Sequence changes in a minibinder against a Chitinophagaceae SCP domain-containing protein

The target is an SCP domain-containing protein from Chitinophagaceae.

Target sequence: MAIDVLKYVNEYRRKKGLSPLVMNNVMNAEALKHSQNMASRRTSFGHNGFDGRSNRISSAISGISEVGENVSMGSTSAKEVVDHWLKSDVHRENIEGHYKITGIGIAADKRGILYFTQIFAMN

Starting binder sequence: MSRRSRRRRVRRTRRLVVAPAPGGRYWAGVEVTEIVTDLDTGRVYYLSAQSWRLRRTLAEALAQ

Predicted complex (target, then binder):
Amino acid sequence: MAIDVLKYVNEYRRKKGLSPLVMNNVMNAEALKHSQNMASRRTSFGHNGFDGRSNRISSAISGISEVGENVSMGSTSAKEVVDHWLKSDVHRENIEGHYKITGIGIAADKRGILYFTQIFAMN
Amino acid sequence: MSRRSRRRRVRRTRRLVVAPAPGGRYWAGVEVTEIVTDLDTGRVYYLSAQSWRLRRTLAEALAQ
């Protein structure tokens, strides 16, 4: 599902004349863990811990100067979450942002509700 | 025109954020959370976005 989210994000970026984002393994792990923490209720929906995620990413990857994060609860597919984000100006701004690398993670809660996290970074 | 768009109700909150970064620097940015109701289907979904920039000092971060 994460590869499909990236596919739809990069299709949009290509249509806008932007370079594709590239998955980074550290960022994928951070995004997945955050989605798992929201789905398990270890943390609330939102961006709790993004300072920690950003600092770990900055320690592992040289030259990070900008970071962003999109999250979603209740979208049902990779296509749908990207459509929902693109309809929101602030989420679309992250997708169109001056970033090079990304991480994506999805987790389901016990009722099958999906939690999506996409982290963006510029180095 | 929005007549071809799906009808939606959006409840939005916006919050400024400052957080410590490595090397005595600071992240500064904005969080926006949206609760969206699709008015044609009644479905509700939640979105939230953050965008942060690295700043050298707390004063610069607070001045965003």

Every structure and binding effect described here is predicted by computation rather than measured.

What does Y46W do? Binder Y46, in the third strand, rests against target F45 and M73, and its backbone hydrogen-bonds to target S72 and M73.

Prediction: The mutant matches the starting sequence in silico and is not kept. Tryptophan makes the same contacts, so the larger ring seems to add little.

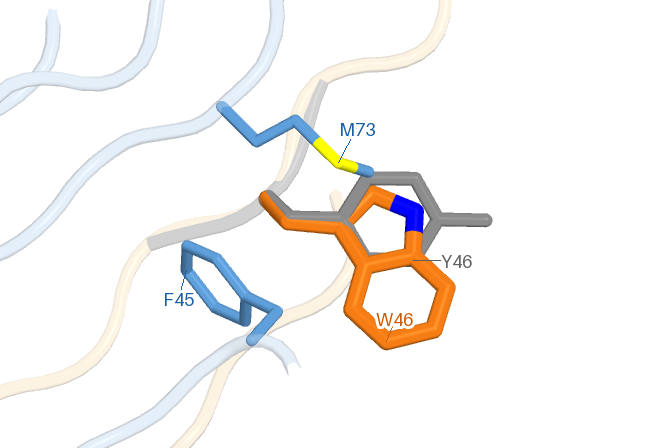
Y46W beside target F45 and M73, with the old side chain gray, the new one orange and target residues blue. Here and below, any dashes link polar atoms that lie close in one sampled model; the text goes by what most predictions agree on, which may be fewer bonds.

How do R12A, R43V and R53E fare together? These arginines, one in each binder strand, form salt bridges with target D89, E80 and E66, respectively.

Prediction: Computed affinity falls steeply, and the mutant cannot be placed reliably on the target. Lost charge pairing is a likely cause, perhaps worsened by a glutamate facing target E66, but no single replacement can be blamed.

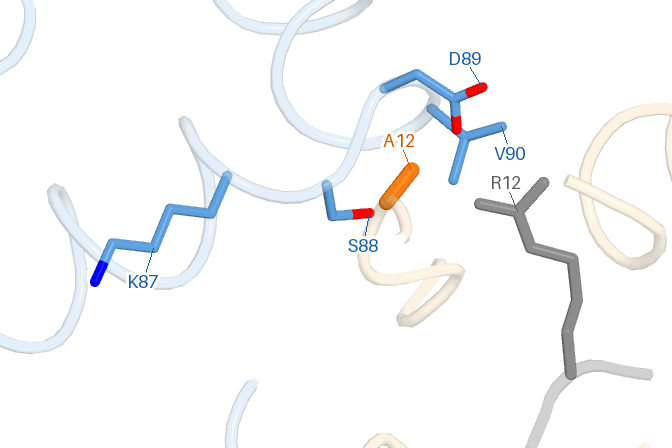
R12A, overlaid on the parent's pose, near target K87, S88, D89 and V90.

What follows from R6L, R8K and L47E? Binder loop residue R6 lies near the like charge of target K87, whose backbone hydrogen-bonds to R8 in the binder's first strand. Third-strand L47 nestles among target S72, H84, W85 and H91.

Prediction: This mutant underperforms the parent sequence in silico. Binder L6 has no stable partner, K8 only grazes target K87, and E47 loses target W85. Binder R12 also loses its salt bridge. Burying a charge among aromatic rings is plausibly costly, though the other replacements may contribute.

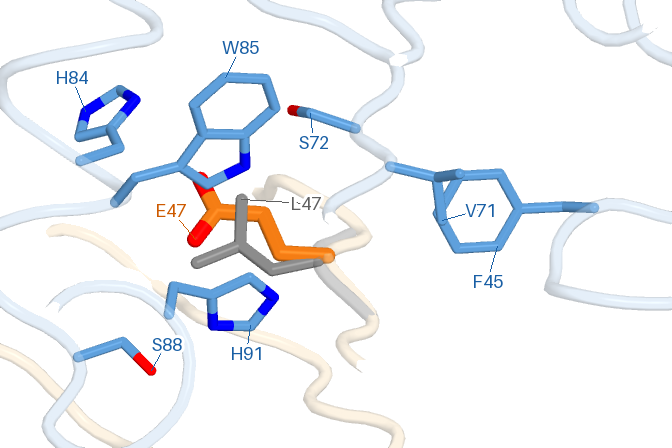
L47E among target S72, H84, W85 and H91.

What happens with P22S, E31V and Y46A? First-strand P22 touches target N55, second-strand E31 touches target H47, and Y46 covers target F45 and M73.

Prediction: Modelled affinity drops sharply, leaving no dependable bound structure. Alanine may be too short to cover that hydrophobic patch, but its effect cannot be separated from the others.

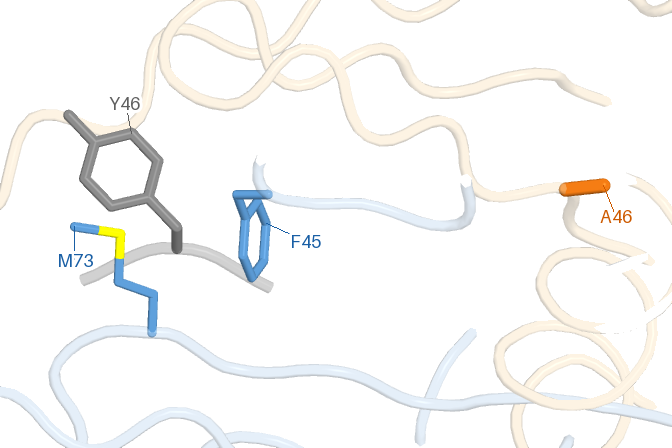
Y46A, overlaid on the parent's pose, beside target F45 and M73.

What is the effect of Q50V? Binder Q50, in the third strand, lies against target H47 and F50, with backbone hydrogen bonds to target E69 and N94.

Prediction: In silico, the mutant underperforms. Valine keeps these contacts and also touches target E69, but the binder's first strand loses the R12 salt bridge and the contacts of P20 and P22 with target N55. A side chain branched so near the backbone may shift how the binder sits.

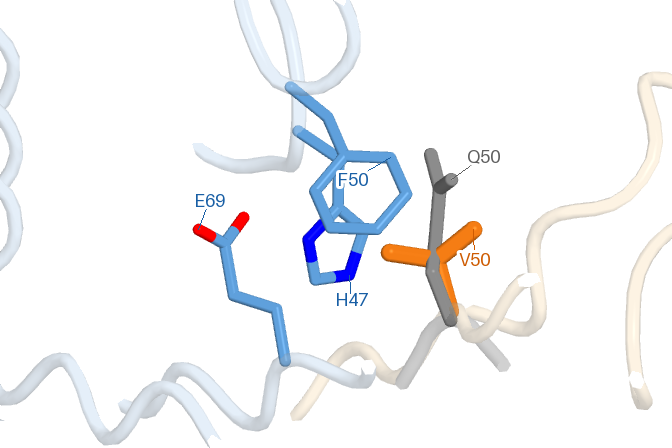
Q50V with target H47, F50 and E69.

What does L47T do? The binder's leucine occupies the hollow lined by target S72, H84, W85 and H91.

Prediction: Expected affinity falls far below that of the parent sequence, and no convincing complex emerges. Threonine is shorter and more polar, so it probably leaves this largely aromatic hollow underfilled.

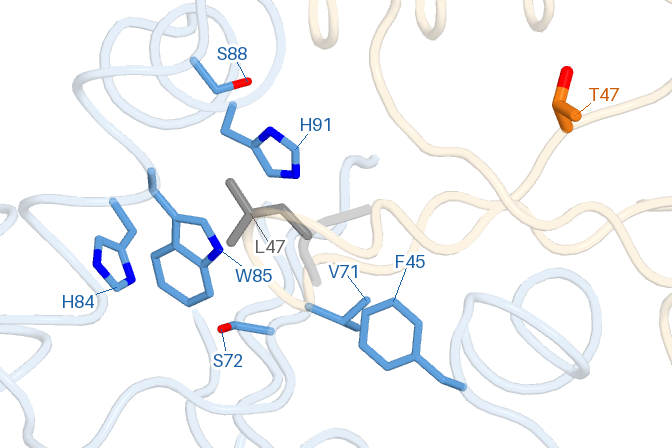
L47T, overlaid on the parent's pose, among target S72, H84, W85 and H91.

How does the combination of E31Q, Y46F and S51A compare? Binder E31 meets target H47, Y46 meets target F45 and M73, and third-strand S51 just brushes target V67, G68, N94 and Y99.

Prediction: It underperforms badly in silico, and its position on the target is uncertain. Each replacement is chemically mild, and the contacts do not explain the loss.

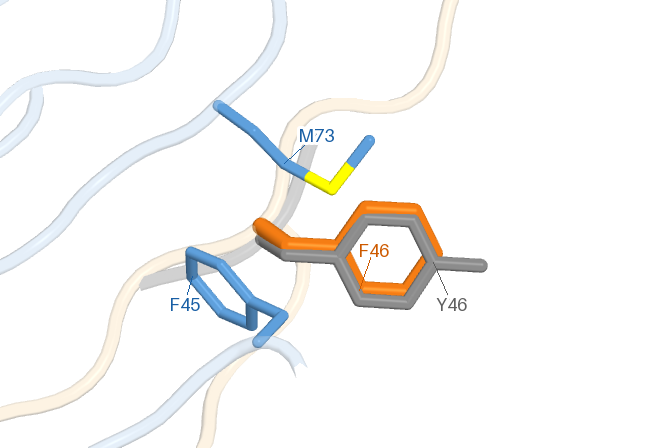
Y46F beside target F45 and M73.

What comes of combining V32T, Y46W and Q50V? Binder V32, in the second strand, touches target V90, while Y46 lies on target F45 and M73, and Q50 on target H47 and F50.

Prediction: Computed affinity rises, and this mutant becomes the parent sequence. Binder T32 still touches target V90, W46 keeps its packing but loses the backbone bond to target S72, and V50 adds contact with target E69. Separately, Y46W is neutral and Q50V unfavorable, so the gain may come from V32T or from the combination. The contacts do not settle which.

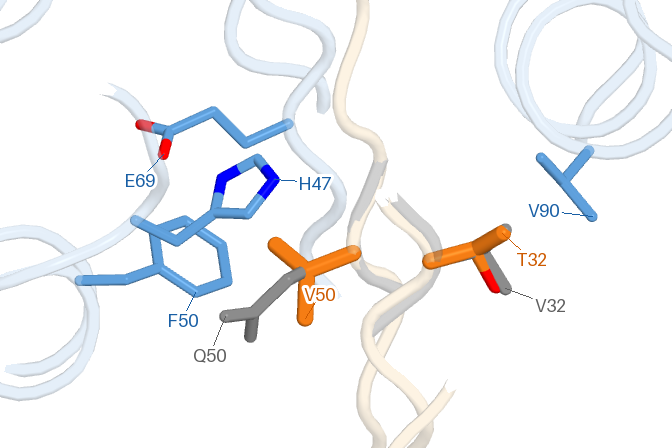
Q50V and V32T with target H47, F50, E69 and V90.

How does R43M fare? Binder R43, in the third strand, forms a salt bridge with target E80 and a hydrogen bond to the backbone of target G74.

Prediction: The mutant underperforms by a wide margin in silico. Methionine only skims target G74, E80 and H84, and binder R12 loses its salt bridge too. The site appears to need arginine's charge and hydrogen-bond donors, beyond a long side chain.

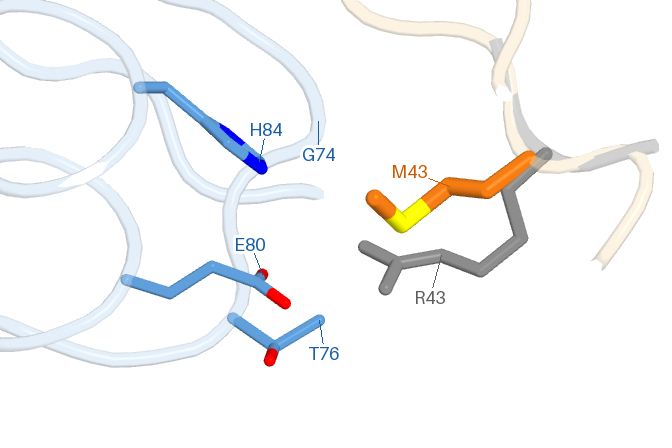
R43M near target G74, T76, E80 and H84.

What does W52F change? Binder W52, in the third strand, presses against target F50, D51 and S54 and pairs its backbone with target V67.

Prediction: The mutant outperforms the parent sequence in silico and replaces it. Phenylalanine keeps the backbone pairing and the contacts with target F50 and D51, trading packing on S54 for V67. The smaller ring may settle better between the hydrophobic side chains.

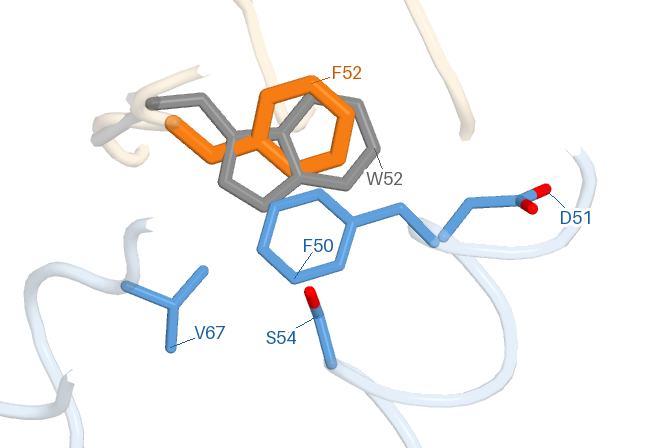
W52F among target F50, D51, S54 and V67.

What happens with R12K? Binder R12 reaches from the first strand to form a salt bridge with target D89.

Prediction: Modelled affinity holds about level, and the parent sequence stays. Lysine makes no lasting target contact, suggesting that this bridge is dispensable. Binder E34 also ceases to sit near the like charge of target D89, which may offset the loss.

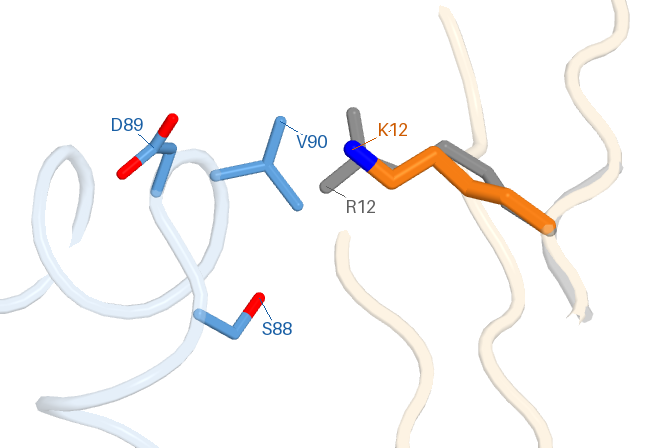
R12K near target S88, D89 and V90.

What is the effect of S48N? Binder S48, midway along the third strand, touches target F45 and H47. Its side chain hydrogen-bonds to that histidine, and its backbone to target H47, V71 and H91.

Prediction: There is a large fall in computed affinity. Asparagine retains these bonds and adds packing against target G46 and V71, so lost contacts are not the explanation. The larger side chain may crowd a tight site.

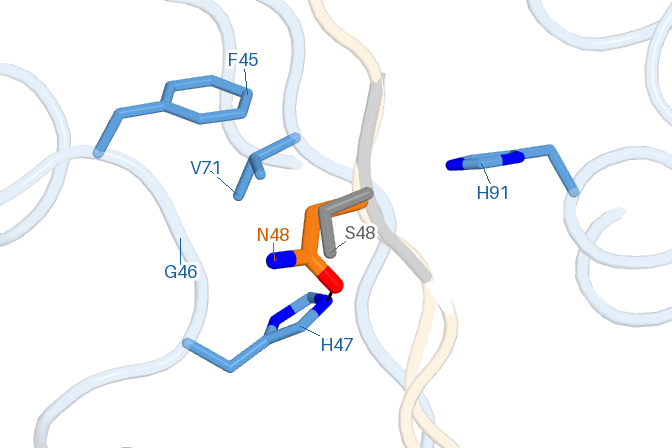
S48N among target F45, G46, H47, V71 and H91.

How do E31V, W46R and V50Y act together? Binder E31 contacts target H47, W46 covers target F45 and M73, and V50 sits against target H47, F50 and E69.

Prediction: The mutant greatly underperforms in silico. Binder V31 and R46 keep their partners, with R46 adding a backbone bond to target S72, while Y50 no longer packs against target E69. Tyrosine may be too bulky here, though this mutant alone cannot show that.

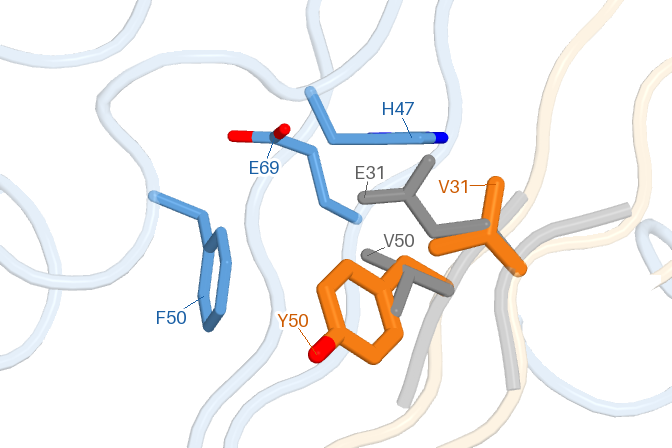
V50Y and E31V with target H47, F50 and E69.

What does V50A do? The binder's valine touches target H47, F50 and E69, and its backbone bonds to target E69 and N94.

Prediction: Modelled affinity rises, and the replacement joins the parent sequence. Alanine gives up packing against target E69 but keeps both backbone bonds and adds one to target H47. A lone methyl group probably lets the strand lie closer than valine allows.

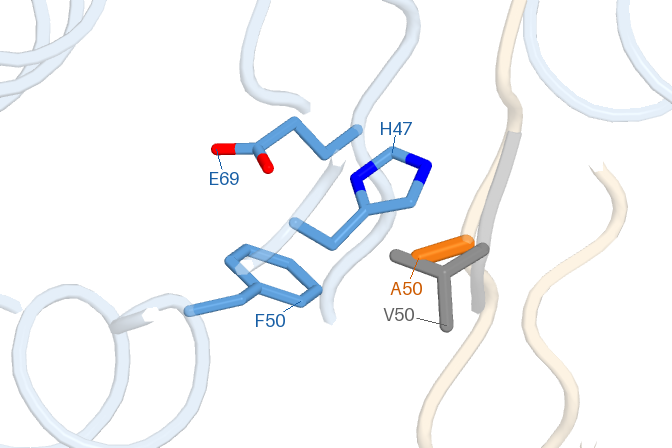
V50A with target H47, F50 and E69.

What about W46R alone? Binder W46 lies across target F45 and M73 and pairs its backbone with the latter.

Prediction: The mutant roughly ties with the parent sequence in silico and is set aside. Arginine preserves these contacts, its long aliphatic stem presumably standing in for the ring.

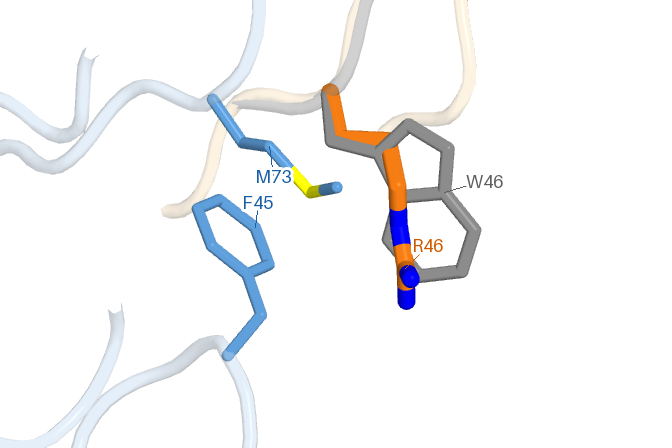
W46R beside target F45 and M73.

What follows from F52G? The ring of binder F52 now rests on target F50 and V67, and its backbone pairs with that valine.

Prediction: Expected affinity falls heavily, with no trustworthy binding arrangement. Glycine removes the ring and makes the backbone more flexible, which probably harms both packing and strand pairing.

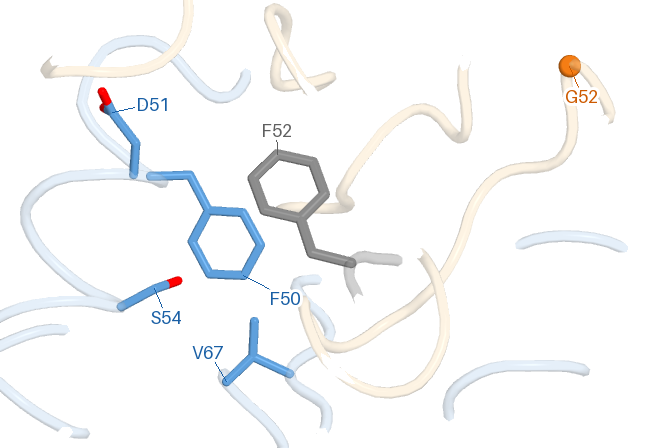
F52G, overlaid on the parent's pose, among target F50, D51, S54 and V67.

How does E31V fare alone? Binder E31 leans on target H47.

Prediction: Computed affinity is essentially unchanged, so the parent sequence stands. Valine still touches target H47, suggesting that this contact needs no charge. With W46R also neutral, V50Y becomes the likeliest cause of the loss when all three are combined, although the parent sequences differ.

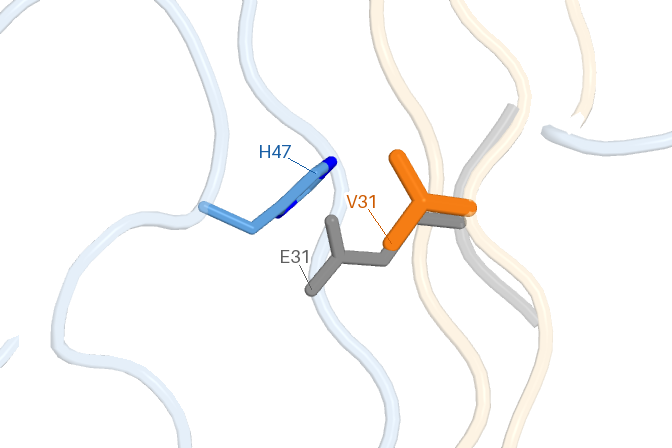
E31V beside target H47.

What results from L47Y, A50E and R53L? Binder L47 sits among target S72, H84, W85 and H91, A50 touches target H47 and F50, and R53 forms a salt bridge with target E66.

Prediction: In silico, this mutant underperforms severely. Binder Y47 keeps its neighbors and hydrogen-bonds to target S75, but E50 loses the backbone bond to target H47, and L53 touches target E66 without a salt bridge. Binder R43 also loses its bridge to target E80, and Y45 its contact with target H84. Added bulk and lost charge pairing may both contribute.

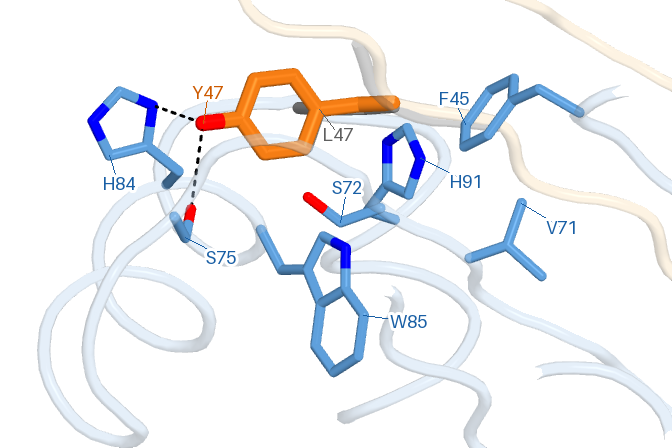
L47Y among target S72, S75, H84, W85 and H91.

The best design overall carries V32T, Y46W, Q50A and W52F. It far outperforms the starting sequence in silico, and its interface is predicted with confidence.

Final binder sequence: MSRRSRRRRVRRTRRLVVAPAPGGRYWAGVETTEIVTDLDTGRVYWLSAASFRLRRTLAEALAQ

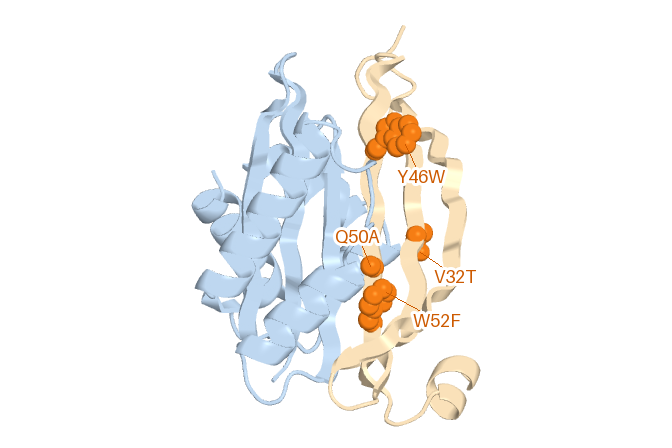
The final complex, with the target pale blue, the binder pale orange and side chains that differ from the start as orange spheres.

The predictions favor a binder whose third strand carries the interface, pairing its backbone with target S65, V67, E69, V71 and M73. Along that strand, they favor arginine at 43 facing target E80, leucine at 47 against target H84, W85 and H91, a small serine at 48 and alanine at 50 beside target H47, and phenylalanine at 52 on target F50 and V67. Arginine at 53, facing target E66, and threonine at 32, on target V90, also seem worth keeping, though neither is tested alone.

Other binder positions look more tolerant: 46 accepts tyrosine, tryptophan or arginine, 31 glutamate or valine, and 12 arginine or lysine. The predictions argue against methionine at 43, threonine at 47, asparagine at 48 and glycine at 52. Less certainly, because the evidence comes from combined replacements, they also discourage alanine at 46 and acidic or bulky aromatic side chains at 47 and 50.